# A nanobody against the methyltransferase UbiE

The starting design is a nanobody (VHH) modelled against UbiE, a bacterial methyltransferase of ubiquinone and menaquinone biosynthesis.

Target: MQSEDKEWIEYRERFSEVYDDANYSSPLQSSVMRASHKLVEKAYDECTNFSRILEIGAGTGEHLPYVRHRFDEYILSDPDQKTLEVARNKLAGMHAGKLRFVAQTGSKLDYPEHTFDRLVATHVLEHIYHPHLVLKEWLRVLKPAGVLSILIPTDPGLAWRLGRHLGPRRNALAQGIPYDYIMAREHVNPCNNLVALLRHYFPDAKEAWWPFPVPSIDLNLFFAFHAVVKKRGVGQ

Starting nanobody: QVQLVESGGGLVQVGGSLRLSCVVSGSISSPNVMGWYRQAPGKRREMVADITSRGGTDYAGSVKGRFTISRDNAKKTSYLQMNNVKPEDTGVYYCRLLDRDLYWGQGTQVTVSS

In silico complex, binder last:
């Protein structure tokens, strides 16, 4: 069982190197990724204060520069310690000691219930094998009236599939990387299933779509979701 | 009711070491976050170090490599080991507990003399 995952680890590492090189050197791809972060933070401006925020899957800290609202404490969380050290160095000197960096998984949070005013997860939920359980854990740490902010790609919508075929998939296949297998292992939750799940738990949430304002998975590339936690929480 | 009692503060020479302790009494939930904050005269209270129930730590850049936070969950106690102290480390050190609510200790004075 472990030896089978050695092949997966190798492919994932090779894909990460190819993906980073192709996407970060491309003005179009970096513009698209920046748009996803802006979409999430469009909902809250400088007039809003969230005292304590948790970001799940913070990676190298790409999201924080787009945050417009005020905060007293912002926790960047990611399971990869090395990735968080990159984030710490990149964000050094910003926000006057308000930033925290914690290595942990998003599925089991080492915080008390009702700790955070906002929880942000961008490009995370599509990778989570049991999203309903993880959402329950995220709700546990959110305060009553706290905000859950989620961003997911519209994979496997038409626009998303077309973009892959014309870019990242073509590049990966040219280098002998089994792109379709990697995506099958990485993107375990299609957008339509996640949207249905989120709407079931949070029927009054605010939604945003990009690049078009119509609620279409096929026409868009990103879906942003903002839910306010009720006193009763999920599964009452 | 939850109470936090700091100990170990005092006068220490530049380059020296000091160990602060914080004992939590009362009923607390798990998981929780213990931490140390400090306030120099005329400045805002700032984070020094945090530690989660499972031992995840974070440090302010100004103390990283010099200070170490640890905890004993059975004793409900956190420790801040301060090594190679500098004059800018002078201030009142507060124990902090995040346990559904936020609790602070009374503070203990640390003075670094040259």
């Amino acid at each position: 069982m472990q030896s089978e995952d050695k092949e997966w680890i190798e492919y994932r590492e090779r894909f990460s190197e190819v993906y980073d090189d192709a996407n970060y050197s491309s003005p179009l791809q970096s513009s698209v990724m920046r748009a996803s972060h802006k979409l999430v933070e469009k909902a809250y401006d400088e007039c809003t204060n969230f005292s304590r925020i948790l970001e799940i899957g913070a990676g190298t800290g790409e999201h924080l520069p787009y945050v417009r609202h005020r905060f007293d404490e912002y926790i960047l969380s990611d399971p990869d310690q090395k990735t968080l050290e990159v984030a710490r160095n990149k964000l050094a000197g910003m926000h006057a000691g308000k930033l925290r960096f914690v290595a942990q998984t998003g599925s089991k949070l080492d915080y008390p219930e009702h700790t955070f005013d906002r929880l942000v997860a961008t490009h995370v939920l599509e990778h989570i094998y049991h999203p309903h359980l993880v959402l329950k854990e995220w709700l546990r740490v959110l305060k009553p009236a706290g905000v859950l902010s989620i961003l997911i790609p519209t994979d496997p919508g038409l626009a998303w599939r077309l973009g892959r075929h014309l870019g990242p998939r073509r590049n990966a296949l040219a280098q002998g990387i089994p792109y379709d297998y990697i995506m099958a292992r990485e993107h375990v939750n299609p957008c339509n299933n996640l949207v249905a799940l989120l709407r079931h738990y949070f029927p009054d949430a605010k939604e945003a779509w990009w690049p078009f304002p119509v609620p279409s998975i096929d026409l868009n590339l990103f879906f942003a979701f903002h839910a306010v936690v009720k006193k009763r929480g999920v599964g009452q | 009711q939850v109470q936090l009692v700091e100990s170990g503060g005092g006068l220490v020479q530049v380059g020296g070491s000091l160990r602060l302790s914080c004992v939590v009494s009362g009923s607390i939930s798990s998981p929780n976050v213990m931490g140390w904050y400090r306030q120099a005269p005329g400045k805002r209270r700032e984070m020094v170090a945090d530690i989660t129930s499972r031992g995840g730590t974070d440090y302010a850049g100004s103390v990283k490599g010099r200070f170490t936070i640890s905890r004993d969950n059975a004793k409900k106690t956190s420790y801040l080991q301060m090594n190679n102290v500098k004059p800018e480390d002078t201030g009142v050190y507060y124990c902090r507990l995040l346990d559904r609510d936020l609790y602070w200790g009374q503070g203990t004075q640390v003075t670094v003399s040259s």

Numbering runs sequentially along each chain, with no antibody scheme. The nanobody's CDR1 and CDR2 meet the target loop around D110 and Y111, while CDR2 and the framework lie against the strand carrying target R100 and F101. CDR3 reaches target R52, E73, E113 and T115.

Nobody measured binding here: every structure and outcome comes from computational prediction. Each round changes the incumbent, the best design so far.

## The edges of the CDRs

Round 1 pairs S29→R with T57→L, and the predicted grip on the target loosens sharply. Binder S29 only grazes target P112, and binder T57 grazes target F101. With both enlarged, the nanobody has no reliable placement, and either change could be responsible.

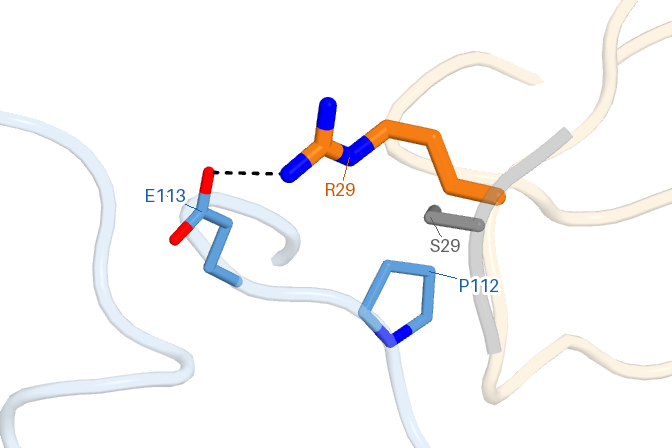
S29→R near target P112 and E113, with the old side chain gray, the new one orange and target residues blue. Dashes in these pictures mark polar contacts in a single prediction; a bond that most other predictions lack is treated as absent in the text.

Round 2 tries P31→M. Put simply, it is predicted to make the binder stick much less tightly. Binder P31 rests against target D110 and Y111, whereas the methionine variant finds no convincing position. Proline's compact ring may both fit this surface and hold CDR1 in shape.

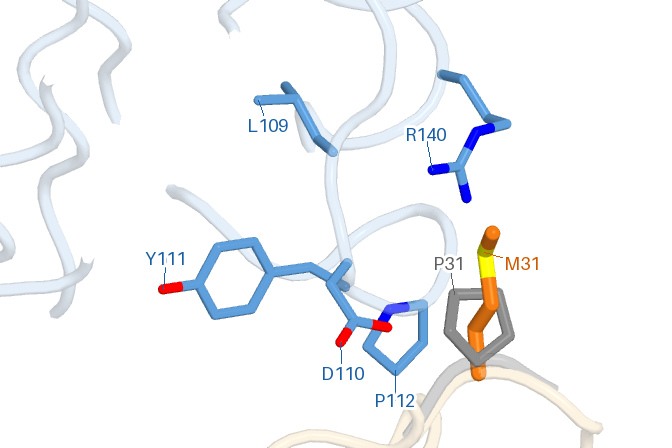
P31→M beside target D110, Y111 and P112.

With L102→D in round 3, the modelled association seems to improve. Binder L102 merely brushes target R52, but aspartate forms a salt bridge with it, a likely source of the gain. Elsewhere, binder Y59 picks up a backbone hydrogen bond to target R88. This design becomes the incumbent, and D102 carries forward.

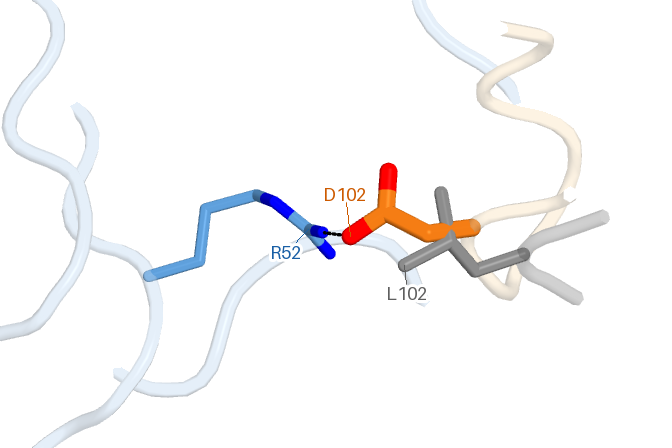
L102→D beside target R52.

## Around the D110 loop

Round 4 combines G55→M and Y59→L, and the computed grip weakens greatly. Binder G55 sits just within reach of target D110, and binder Y59 has its backbone bond to target R88. The variant has no dependable pose, so the contacts cannot say which change matters.

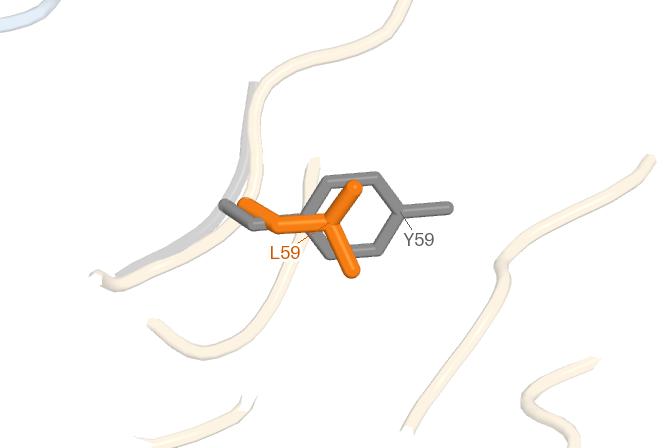
Y59→L, with no target residue close enough to draw.

Round 5 brings G55→R and R100→K, which should make the binder stick far less tightly. Binder R100 lies against target E113 and forms a salt bridge with it. Lysine keeps the charge, yet no clear binding mode emerges. The turn at binder G55 may need glycine's flexibility, though neither replacement there is tested alone.

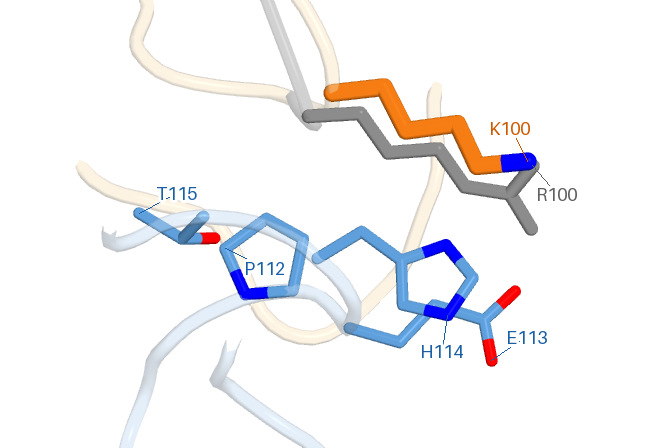
R100→K in the binder, near target P112, E113 and T115.

With P31→A and V33→W in round 6, the predicted association deteriorates badly. Both original residues nestle against target Y111, and the variant cannot be placed with confidence. Losing the proline ring or forcing in a bulky indole could each spoil that fit.

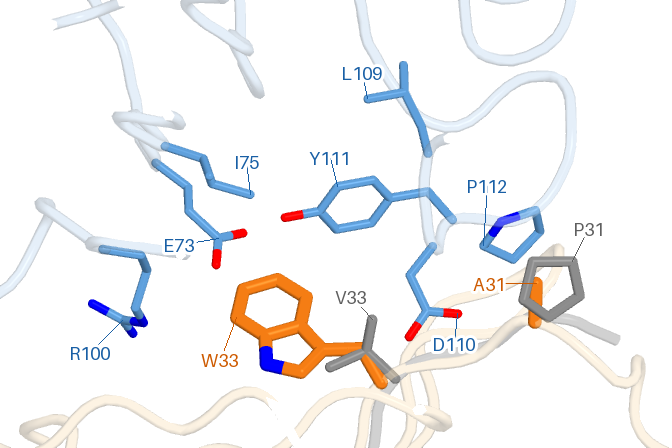
P31→A and V33→W around target D110 and Y111.

Round 7 makes N32→G and S53→T, and the modelled grip loosens. Binder N32 skims target D110 and P112, while glycine skims only P112. Binder T53 still hydrogen-bonds to D110, now to its backbone. However, binder P31 loses its packing and binder R54 loses its backbone bond to D110, suggesting that the pair unsettles neighbouring contacts.

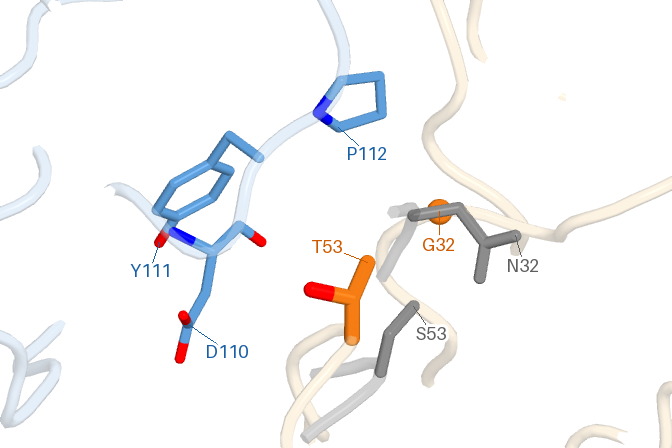
S53→T and N32→G beside target D110, Y111 and P112.

## CDR3 and the R100–F101 strand

Round 8 tests L98→I with D99→S. In short, the binder is expected to stick much less tightly. Binder L98 leans on target R52 and T115, and binder D99 lightly touches target P112. No trustworthy pose remains. Isoleucine branches closer to the backbone and may fit poorly, but the lost aspartate could matter too.

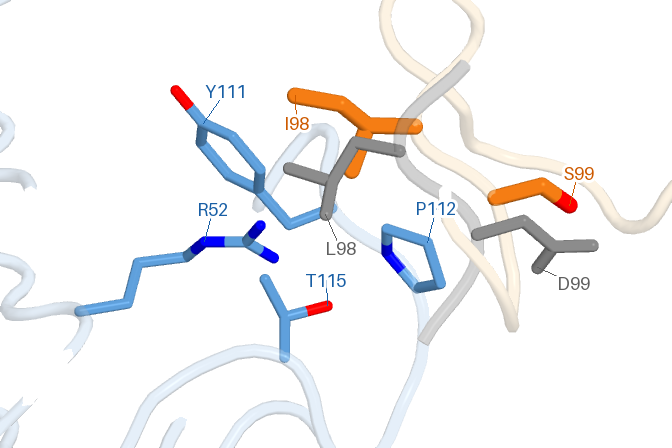
L98→I and D99→S near target R52, P112 and T115.

With D58→E in round 9, the computed association seems to deteriorate severely. Glutamate keeps binder D58's salt bridge to target R88 and its hydrogen bond to the target F101 backbone, but packs against target R100 instead of F101. Binder Y59 loses its bond to R88, and binder K64 its salt bridge to target E85. The extra methylene appears to preserve the local bonds at the expense of those nearby.

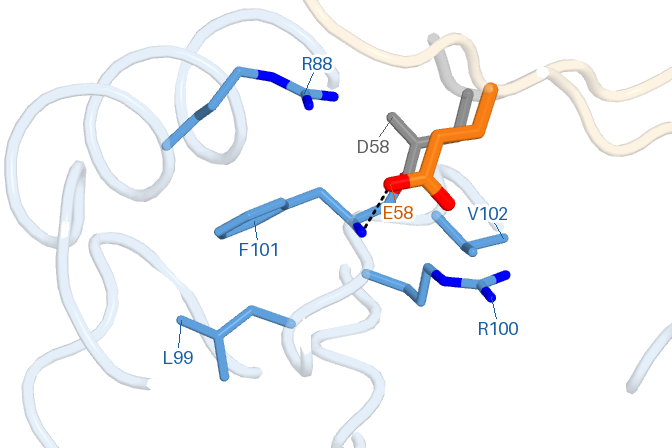
D58→E among target R88, R100 and F101.

Round 10 tries L98→F, and the predicted grip slackens drastically. Where the binder's leucine fits against target R52 and T115, phenylalanine leaves the complex unresolved. Both are hydrophobic, so size or shape is the likelier problem.

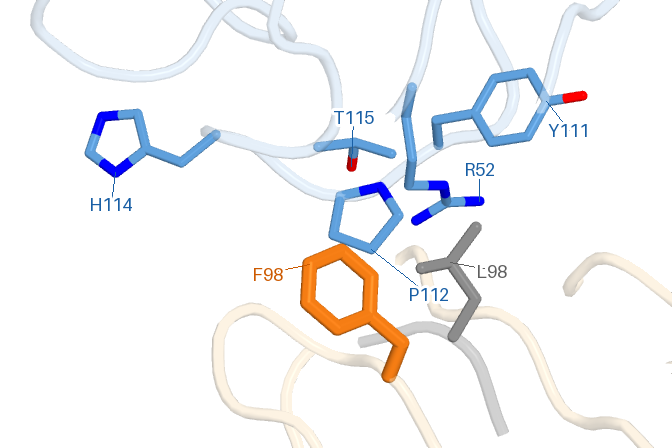
L98→F near target R52, Y111 and T115.

## CDR1 and CDR2 along K108–P112

Round 11 joins I28→T and V33→I. Put simply, the model has the binder sticking far less tightly. Binder I28 makes no lasting target contact, binder V33 sits against target Y111, and the variant has no settled position. Space beside Y111 may be tight, although I28 could also be supporting CDR1.

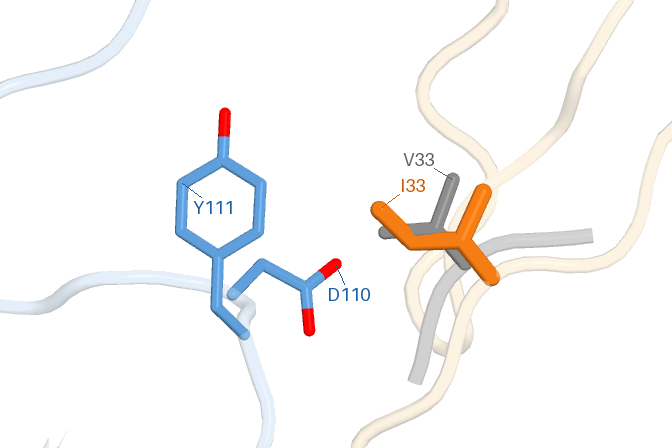
V33→I beside target D110 and Y111.

With R54→K in round 12, the association is predicted to worsen greatly. In the incumbent, binder R54 hydrogen-bonds to the target K108 backbone and holds target D110 through packing, a backbone bond and a salt bridge. Lysine yields no credible pose. Charge alone seems insufficient: arginine's broad guanidinium group can bond in ways that lysine's amine cannot.

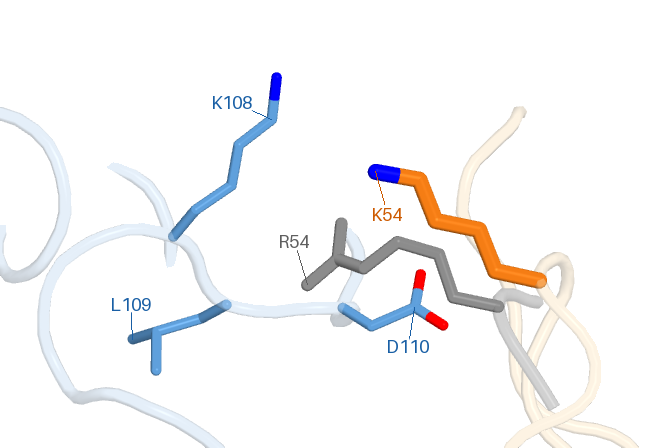
R54→K beside target K108, L109 and D110.

Round 13 makes N32→S, and the modelled grip loosens. At this binder position, serine grazes target D110 and P112 just as asparagine does, so the contacts do not explain the loss.

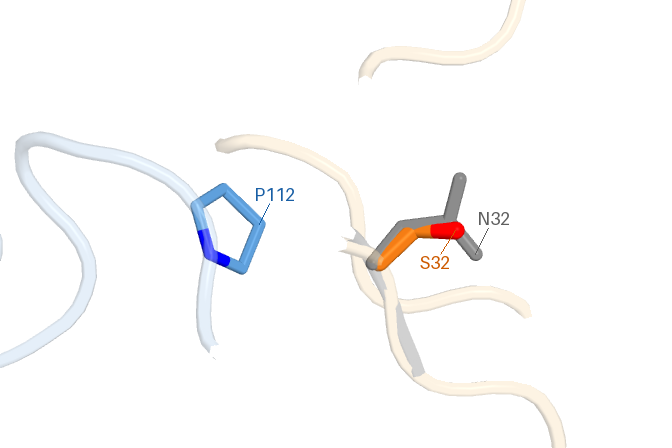
N32→S near target P112.

Round 14 tries N32→K, which is expected to make the binder stick much less tightly. The light contact with target D110 and P112 gives way to an uncertain pose, despite the acidic neighbour on offer. Since smaller and longer replacements both fare worse, binder N32 may help shape CDR1.

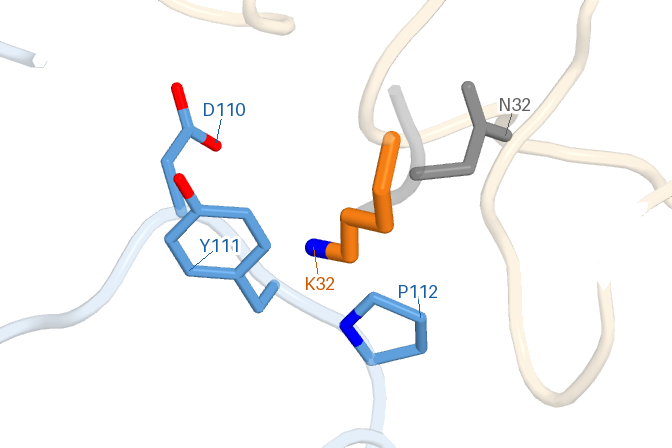
N32→K near target D110, Y111 and P112.

## The CDR2 turn and the R52 patch

With S53→G and G56→A in round 15, the computed association seems to improve. Binder G53 keeps the backbone hydrogen bond to target D110, which needs no side chain. Binder A56 now brushes target V102 and A103, where glycine had no steady contact. A more relaxed turn or that added touch may help, but neither change is isolated. Both carry forward in the new incumbent.

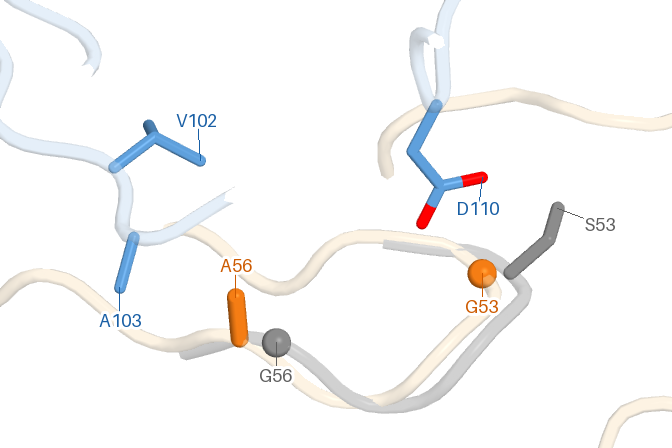
S53→G and G56→A near target V102, A103 and D110.

Round 16 tests L98→W, and the predicted grip loosens sharply. Binder L98's packing against target R52 and T115 is replaced by no reliable arrangement at all. As with phenylalanine, an aromatic ring seems ill suited to this space.

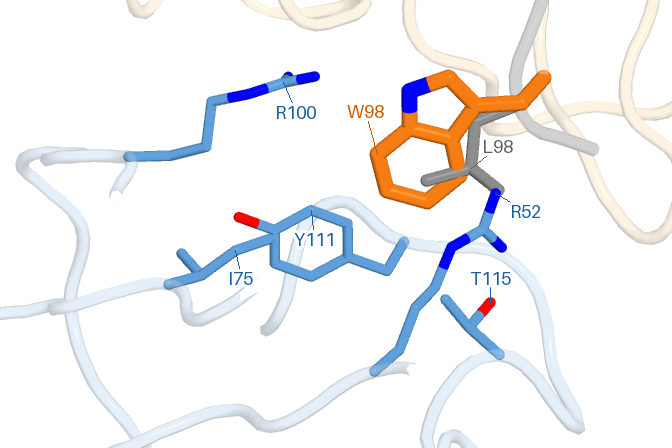
L98→W near target R52, Y111 and T115.

## What this target wants

The best design comes from round 15 and carries S53→G, G56→A and L102→D. It is predicted to bind far better than the start, with moderate confidence in the modelled interface.

Final nanobody: QVQLVESGGGLVQVGGSLRLSCVVSGSISSPNVMGWYRQAPGKRREMVADITGRGATDYAGSVKGRFTISRDNAKKTSYLQMNNVKPEDTGVYYCRLLDRDDYWGQGTQVTVSS

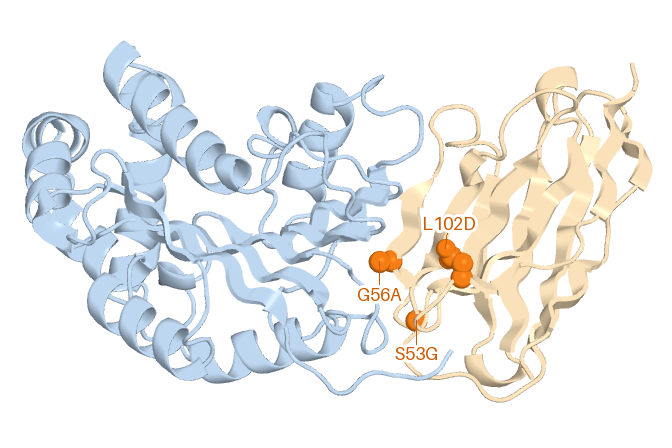
The final complex, with the target pale blue, the binder pale orange and the changed side chains as orange spheres.

Around target D110 and Y111, the predictions favor compact packing from binder P31 and V33, with N32 retained between them. In CDR2, binder T52, the backbone at 53 and arginine at 54 hold D110. Small residues suit the turn, with G53 and A56 favored as a pair.

Elsewhere, the predictions favor acids facing the target's arginines: binder D102 to R52, and a short aspartate at binder 58 to R88. The design also retains untested salt bridges from binder D50, K64 and R96 to target R100, E85 and E73, respectively. In CDR3, binder R100 pairs with target E113, and leucine is the preferred fit at binder 98.

The changes to avoid, by these predictions, are aromatics at binder 98 and replacements of P31 or N32. Even swaps that preserve charge, R54→K and D58→E, fare badly, suggesting that this surface cares about reach and shape as well as charge.